Q: The target is a bacterial PpiC-type peptidyl-prolyl cis-trans isomerase: MSLGTEEYRIGEIFLAATEENKPQVFANAEKIVEQLKQGGSFVAYARQYSEASTAAVGGDLGWIRLAQLPTELATTAASMGPGQLAGPVEIRGGFSILYLIDKREGHHHHHH

The starting design is a 67-residue minibinder: MEPDFTREDFERYIEDRERMIEEFGKNSDDKELLEAYKKQLEKFREALEKGDEEKFRKLLLDRNGKQ

Structure prediction before any mutation:
């Protein structure tokens, strides 16, 4: 079986940062993660705070393979299980918070 | 290095979104999110129709708020 047949449905909240405000943006991202761990709605926080183009859909990236993500996010997502949060992860231009909504084998795979 | 998306990947992504939206509409009362899903799907379809791979990636992965 080839690597990369797994598909991941991932939520993302992205907070943009410059080099000068990076510490403040990181602290803001950490507060969001803590609130999400305490039961906050990922969809609501993504709609309110995310600066990624997916903000309007609650950060939902849809079904993707890890090879289709920036390396930093792919590495992080590979270590996550469904329902888990991770981040803040530094990427170009800011920080991302990830939520693994689900993962599946490629569409040709069946388990019983 | 493998490409991020092929045209088949774009087409499948749109089909997955269509199924997700249909299921969401049957099982959820969040009409605002449903409309947001539909608007985003329209943008993905437009990018595919134009063959605009860069725009498709931007719709999915772009983080062009403040840089």
């Amino acid at each position: 079986m080839s690597l990369g047949t797994e598909e991941y449905r991932i939520g993302e909240i992205f907070l943009a940062a410059t080099e000068e405000n990076k510490p403040q943006v990181f602290a803001n991202a950490e507060k969001i993660v803590e609130q999400l761990k305490q039961g906050g709605s990922f969809v609501a926080y993504a709609r309110q705070y995310s600066e990624a183009s997916t903000a309007a859909v609650g950060g939902d990236l849809g079904w993707i393979r890890l090879a289709q993500l920036p390396t930093e996010l792919a590495t992080t997502a590979a270590s996550m299980g469904p329902g888990q949060l991770a981040g803040p992860v530094e990427i170009r231009g800011g920080f991302s918070i990830l939520y693994l909504i689900d993962k599946r084998e490629g569409h040709h795979h069946h388990h019983h | 290095m493998e490409p991020d998306f092929t045209r088949e990947d774009f087409e499948r992504y749109i089909e997955d979104r269509e199924r997700m939206i249909e299921e969401f509409g049957k099982n959820s009362d969040d009409k605002e999110l449903l409309e947001a899903y539909k608007k985003q799907l329209e943008k993905f379809r437009e990018a595919l129709e134009k063959g605009d791979e860069e725009k498709f990636r931007k719709l999915l992965l772009d983080r062009n708020g403040k840089q």

Where do they meet?

A: Binder helix 1 lies against target strand residues including Leu61 and Trp63. Helix 2 covers target Ala56 and Val57, while helix 3 and the following loop reach target Ser53, Glu12 and Phe14. All structures and outcomes here are computed predictions, unconfirmed by experiment.

Q: The first mutant changes binder Asp4 to Phe and Met20 to His. What happens?

A: Loop residue Asp4 has no steady partner, and Met20 in helix 1 rests against target Arg9 and Gly62. The pair is predicted to be advantageous and becomes the running best. Phe4 makes a backbone hydrogen bond to target Arg65, and His20 hydrogen-bonds to target Arg9. Either bond could explain the gain.

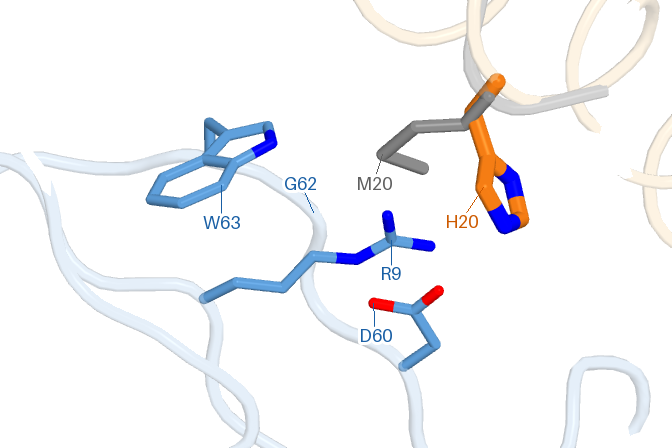
Met20 to His, with the old side chain gray, the new one orange, and target Arg9, Asp60, Gly62 and Trp63 blue. In every panel, a dashed line is a polar contact in that particular model; the text counts only contacts that most of the models share.

Q: Building on that, what about Tyr13 to Phe with Leu61 to Phe?

A: Tyr13 touches target Leu61 and Gly62, hydrogen-bonding to the former's backbone. The binder's own Leu61, in helix 3, only grazes the target. This mutant is predicted to be tolerated, and the running best stands. Phe13 keeps the packing without the bond, suggesting the hydroxyl is dispensable, and Phe61 makes only faint contact.

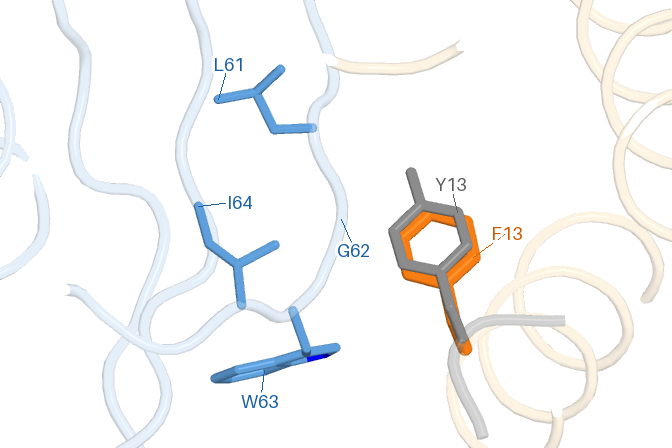
Tyr13 to Phe beside target Leu61, Gly62 and Trp63.

Q: And Asp9 to His, Glu32 to Lys and Ala36 to Ser?

A: Asp9 forms a salt bridge with target Arg65. In helix 2, Glu32 brushes target Arg47 and Ala36 sits against target Ala56. The combination is predicted to be severely damaging, with no reliable placement of the binder. Removing acids near two arginines may contribute.

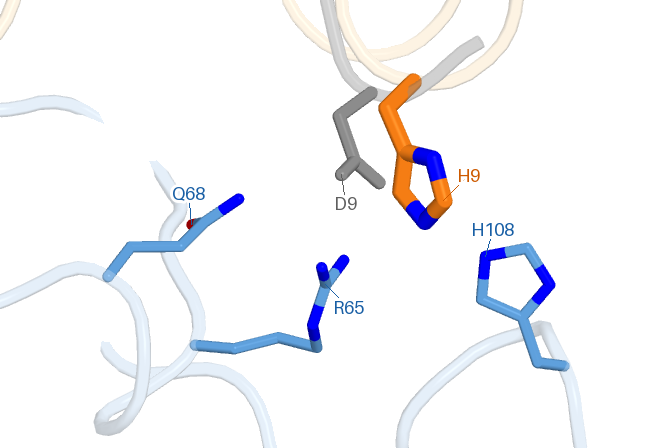
Asp9 to His, overlaid on the earlier pose, near target Arg65 and Gln68.

Q: How do Arg12 to Asn and Leu59 to Glu fare?

A: Binder Arg12 lies near the like-charged target Arg65, and Leu59's backbone bonds to target Ser53. The predicted effect is neutral, so neither is kept. Asn12 hardly reaches the target, while Glu59 preserves the bond, plausibly because it uses main-chain atoms.

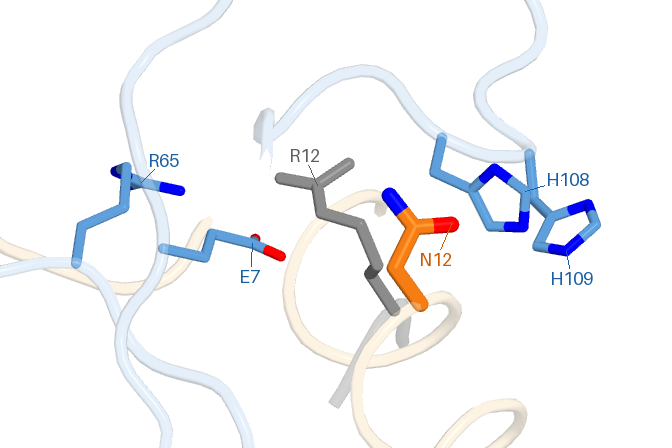
Arg12 to Asn near target Glu7, Arg65 and His109.

Q: What about Leu61 to Phe with Arg63 to Lys?

A: Binder Leu61 skims target Ser53, Gln68 and Leu69; loop residue Arg63 pairs with target Glu12 and leans on target Phe14. These edits are predicted to be advantageous, and both carry forward. Lys63 keeps both contacts and adds target Ala52, while Phe61's contacts stay light. Lysine may fit better, though neither edit is tested alone.

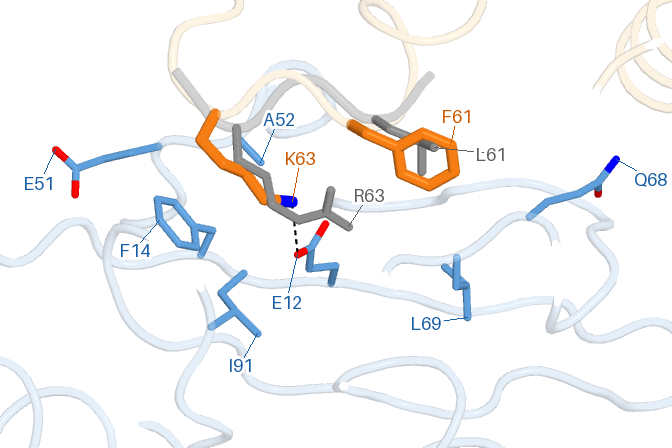
Arg63 to Lys and Leu61 to Phe, with target Glu12, Phe14, Ala52 and Leu69.

Q: Suppose helix 1 takes Phe10 to Ile, Arg12 to Glu, Tyr13 to Arg and Glu23 to Arg?

A: Phe10 and Glu23 lack steady partners, Arg12 now touches His107 in the target's histidine tag, and Tyr13 still meets target Leu61 and Gly62. The set is predicted to be advantageous and joins the running best. Binder Glu12 forms a salt bridge with target Arg65. Arg13 forms one with target Glu7, also lying against target Trp63 and bonding to its backbone. Ile10 and Arg23 make no lasting contact. Better charge matching is a plausible cause, although Glu12 and Arg13 also have like-charged neighbours.

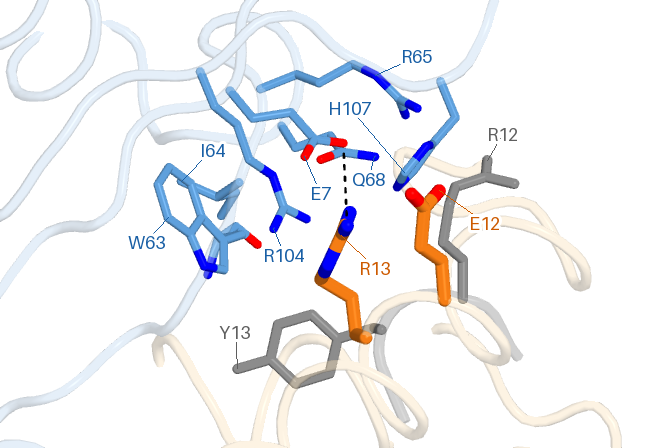
Tyr13 to Arg and Arg12 to Glu, with target Glu7, Trp63 and Arg65.

Q: What comes of Glu32 to Tyr and Leu60 to Ala?

A: Glu32 now has a salt bridge to target Arg47, and Leu60 in helix 3 nestles against target Leu61. The mutant is predicted to be very damaging. No dependable pose emerges, but alanine may be too small to maintain the leucine's hydrophobic contact.

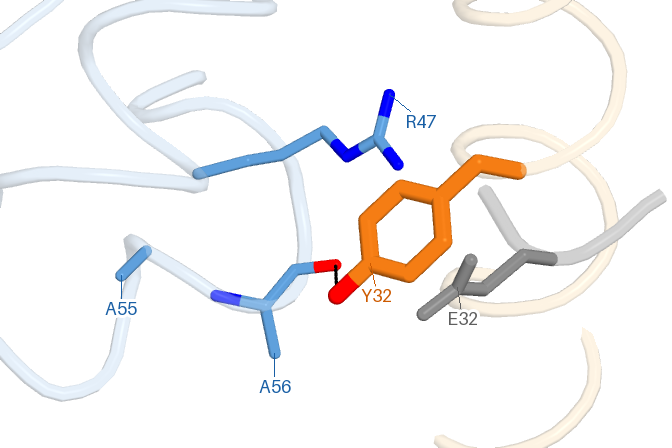
Glu32 to Tyr near target Arg47, Ala55 and Ala56.

Q: And His20 to Arg, Lys63 to Arg, Gly65 to Leu and Lys66 to Tyr?

A: His20 bonds to target Arg9, Lys63 pairs with target Glu12, and the other two only skim the surface. Together they are predicted to be strongly damaging. Arg20 gains a salt bridge to target Asp60 but sits close to target Arg9. Arg63 keeps its bridge, Leu65 meets target Phe14, and Tyr66 has no partner. Repulsion at position 20 may contribute, as may contacts lost by binder Phe5, Asp9 and Glu12.

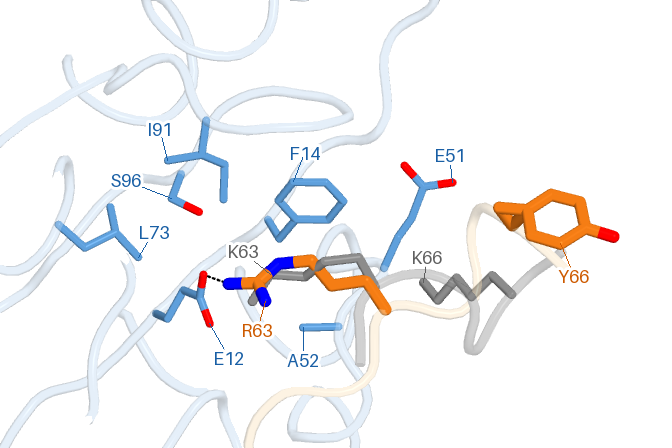
Lys63 to Arg and Lys66 to Tyr, with target Glu12, Phe14 and Ile91.

Q: What do Glu8 to Arg and Leu59 to Arg do?

A: Glu8 grazes target His108, and Leu59 has its backbone bond to target Ser53. This pair is predicted to be highly damaging, leaving the binder's position uncertain. The added positive charge might be unwelcome, but there are no contacts to confirm that.

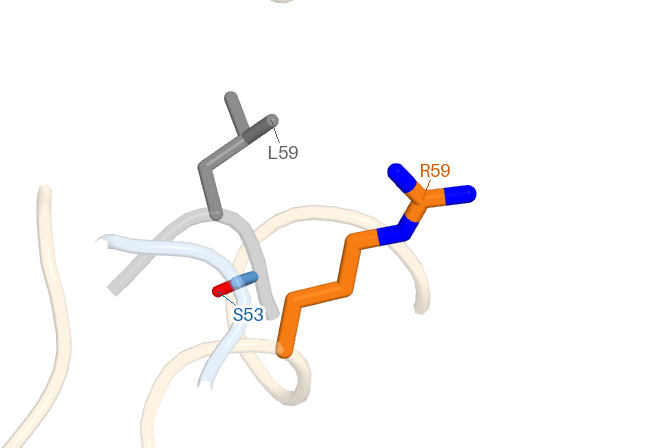
Leu59 to Arg, overlaid on the earlier pose, beside target Ser53.

Q: How about Glu32 to Ala with Gly65 to Ser?

A: Glu32 pairs with target Arg47, while Gly65 lightly touches target Glu51. The edits are predicted to be tolerated, and are not kept. Ala32 gives up the salt bridge and Ser65 settles against target Ser53, so that bridge appears nonessential.

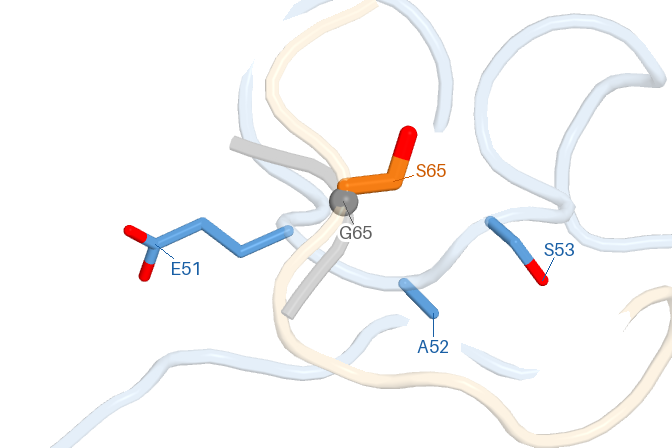
Gly65 to Ser beside target Glu51, Ala52 and Ser53.

Q: And Asp16 to Phe with Leu60 to Phe?

A: Asp16 in helix 1 lies on target Trp63 and pairs with target Arg104; Leu60 contacts target Leu61. The change is predicted to be severely damaging, and no trustworthy arrangement results. A lost salt bridge or crowding at position 60 could be responsible.

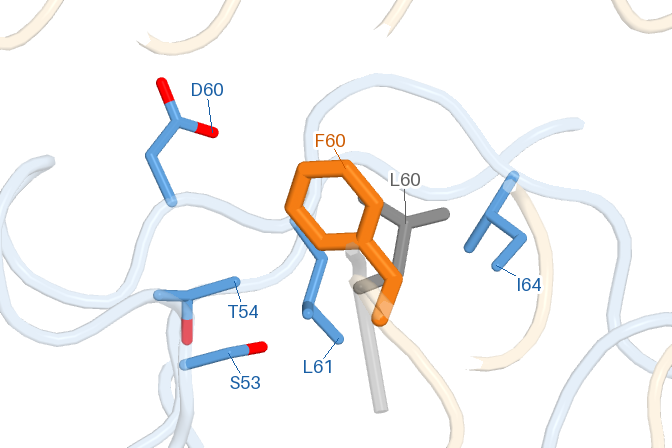
Leu60 to Phe, overlaid on the earlier pose, near target Thr54, Leu61 and Ile64.

Q: What follows from Glu32 to Asn and Leu59 to Ser?

A: The old residues engage target Arg47 and Ser53, respectively. This mutant is predicted to be damaging. Both the salt bridge and the backbone bond disappear. Since an earlier mutant tolerates losing that bridge, suspicion falls on Ser59, which may support the helix less well than leucine or glutamate.

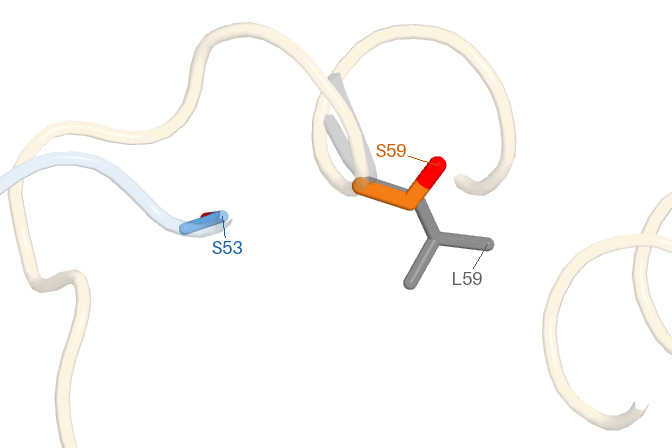
Leu59 to Ser beside target Ser53.

Q: What about Gln40 to Tyr and Lys63 to Leu?

A: Gln40 in helix 2 touches target Val57, and Lys63 meets target Glu12, Phe14 and Ala52. The pair is predicted to be very damaging. Tyr40 keeps its contact, but Leu63 loses the salt bridge and the binder shifts, suggesting that a positive charge here helps anchor the loop.

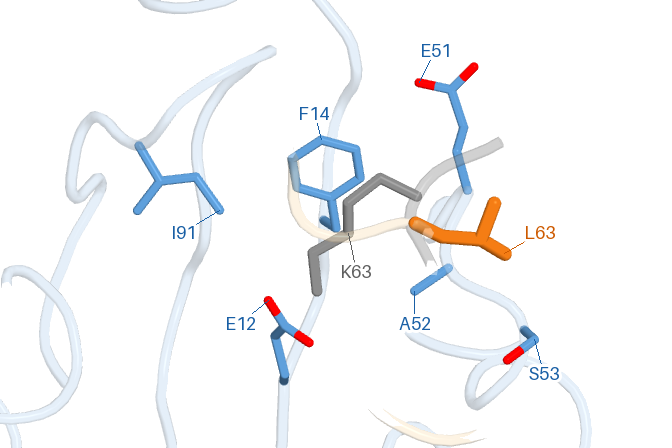
Lys63 to Leu near target Glu12, Phe14 and Ala52.

Q: And Leu33 to Trp, Ala36 to Trp and Asp62 to Gln?

A: Leu33 and Ala36 cover target Val57 and Ala56, while Asp62 bonds through its backbone to target Ser53. These edits are predicted to be heavily damaging, with no convincing pose. Two tryptophans may be too bulky where helix 2 approaches the target loop.

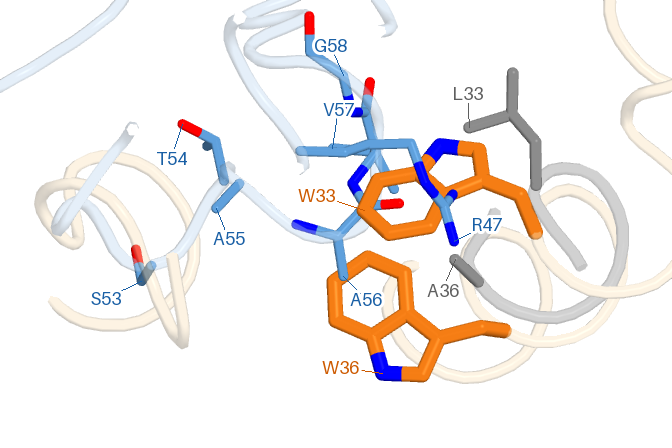
Leu33 to Trp and Ala36 to Trp, overlaid on the earlier pose, near target Arg47, Ala56 and Val57.

Q: How do Phe24 to Leu, Phe44 to Ile and Lys58 to Leu fare?

A: Neither phenylalanine steadily touches the target, and Lys58's backbone bonds to target Ser53. The trio is predicted to be advantageous, giving a new running best. Leu58 keeps that bond, and the other two remain off the interface. Elsewhere, binder Pro3 reaches target Leu69, Tyr37 bonds to the backbone of target Val57, and Arg17 trades its bridge with target Asp60 for a bond to target Leu61's backbone. The edited residues' contacts don't explain the gain; repacking within the binder might.

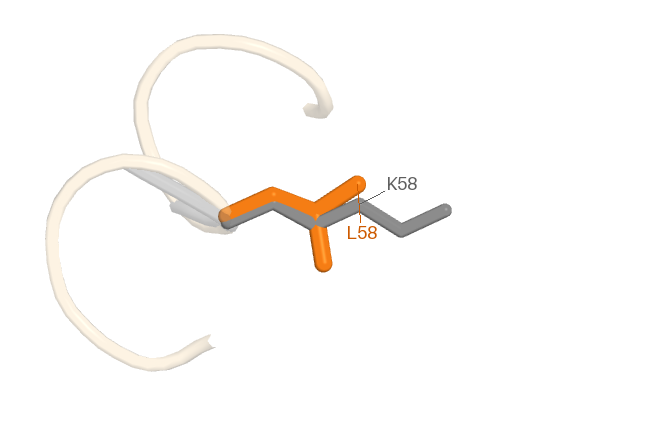
Lys58 to Leu, with no target residue close enough to draw.

Q: What about Ala36 to Ile, Tyr37 to His, Asp62 to Trp and Lys63 to Tyr?

A: Ala36 touches target Ala56, Tyr37 hydrogen-bonds to target Val57 and Asp60, and the loop pair holds target Ser53 and Glu12. The mutant is predicted to be strongly damaging. The binder adopts a different pose, with Ile36 on target Ala44, His37 and Tyr63 at target Ser41, and Trp62 against target Phe42. These contacts apparently cannot replace the original ones.

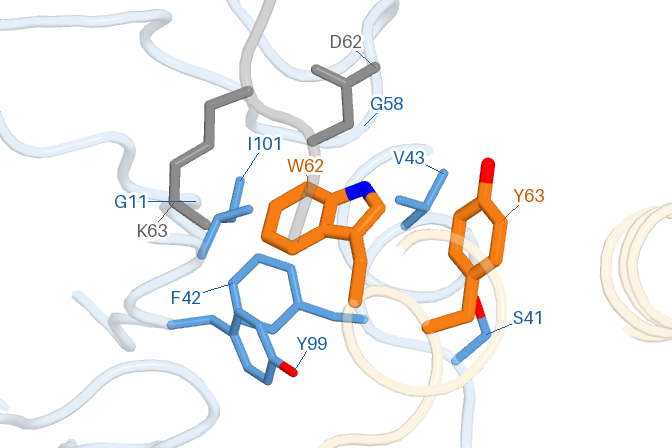
Lys63 to Tyr and Asp62 to Trp, with the old binder overlaid on the new pose, near target Ser41, Phe42 and Val43.

Q: And Glu53 to Ser with Asn64 to Thr?

A: Neither binder residue, one in helix 3 and one in the following loop, has a steady partner. Their replacement is predicted to be tolerated, leaving the running best unchanged. The new residues also stay clear of the target, which probably explains it.

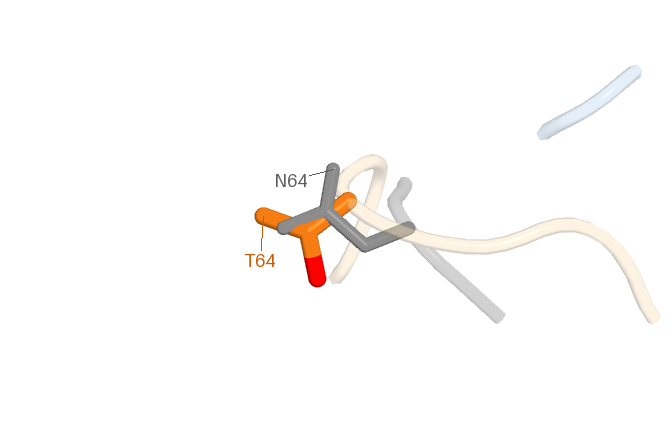
Asn64 to Thr, with no target residue near enough to show.

Q: What happens with Phe5 to Ser and Leu60 to Gln?

A: Loop residue Phe5 lies against target Ile64 and Gln68, and Leu60 against target Leu61. The pair is predicted to be damaging. Ser5 loses contact, as does binder Pro3, while Gln60 bonds to target Leu61's backbone. That polar bond probably fails to repay the lost hydrophobic packing.

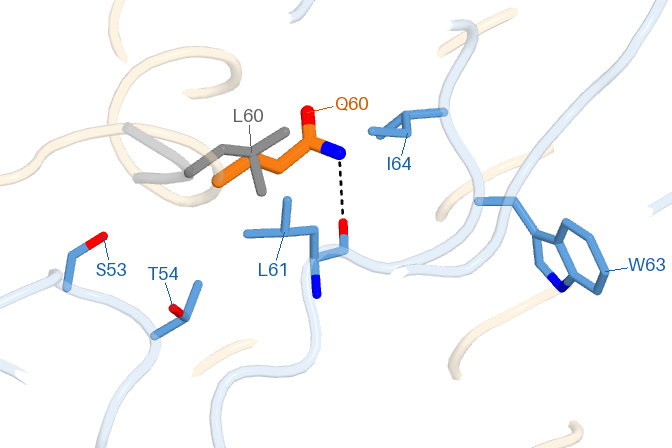
Leu60 to Gln near target Leu61, Trp63 and Ile64.

Q: Which design is best overall?

A: It is the running best that gains Leu24, Ile44 and Leu58, on top of Phe4, Ile10, Glu12, Arg13, His20, Arg23, Phe61 and Lys63. It is predicted to be far better than the start, with a confidently modelled interface: MEPFFTREDIEERIEDRERHIERLGKNSDDKELLEAYKKQLEKIREALEKGDEEKFRLLLFDKNGKQ

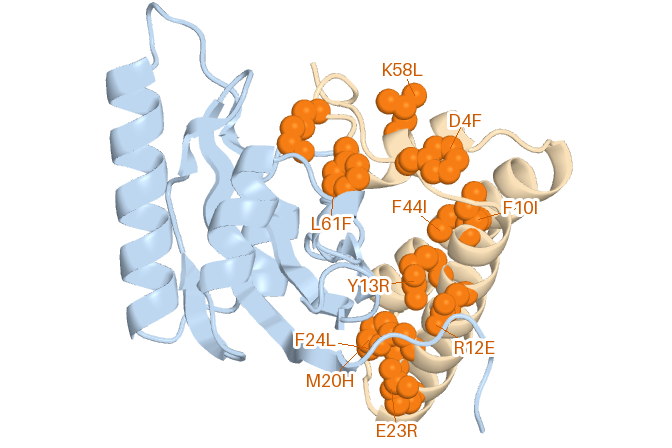
The final complex, with the target pale blue, the binder pale orange and the changed side chains as orange spheres.

Q: What does this target want from a binder?

A: Because the edits come in groups, individual roles are inferred. Along helix 1, the predictions favor complementary charges: binder Asp9, Arg13 and Asp16 facing target Arg65, Glu7 and Arg104, respectively, with His20 hydrogen-bonding to target Arg9. Helix 2 suits a small Ala36, flanked by Leu33 and Tyr37, over target Ala56 and Val57.

They also favor hydrophobic binder residues at 5, 60 and 61 around target Leu61, Ile64 and Leu69, backbone bonds from binder 58, 59 and 62 to target Ser53, and Lys63 beside target Glu12. Binder positions 53 and 64 look permissive.

The predictions argue against bulky residues at binder 33 and 36, replacing Leu60, serine or arginine at 59, and removing the charges at 9, 16 or 63.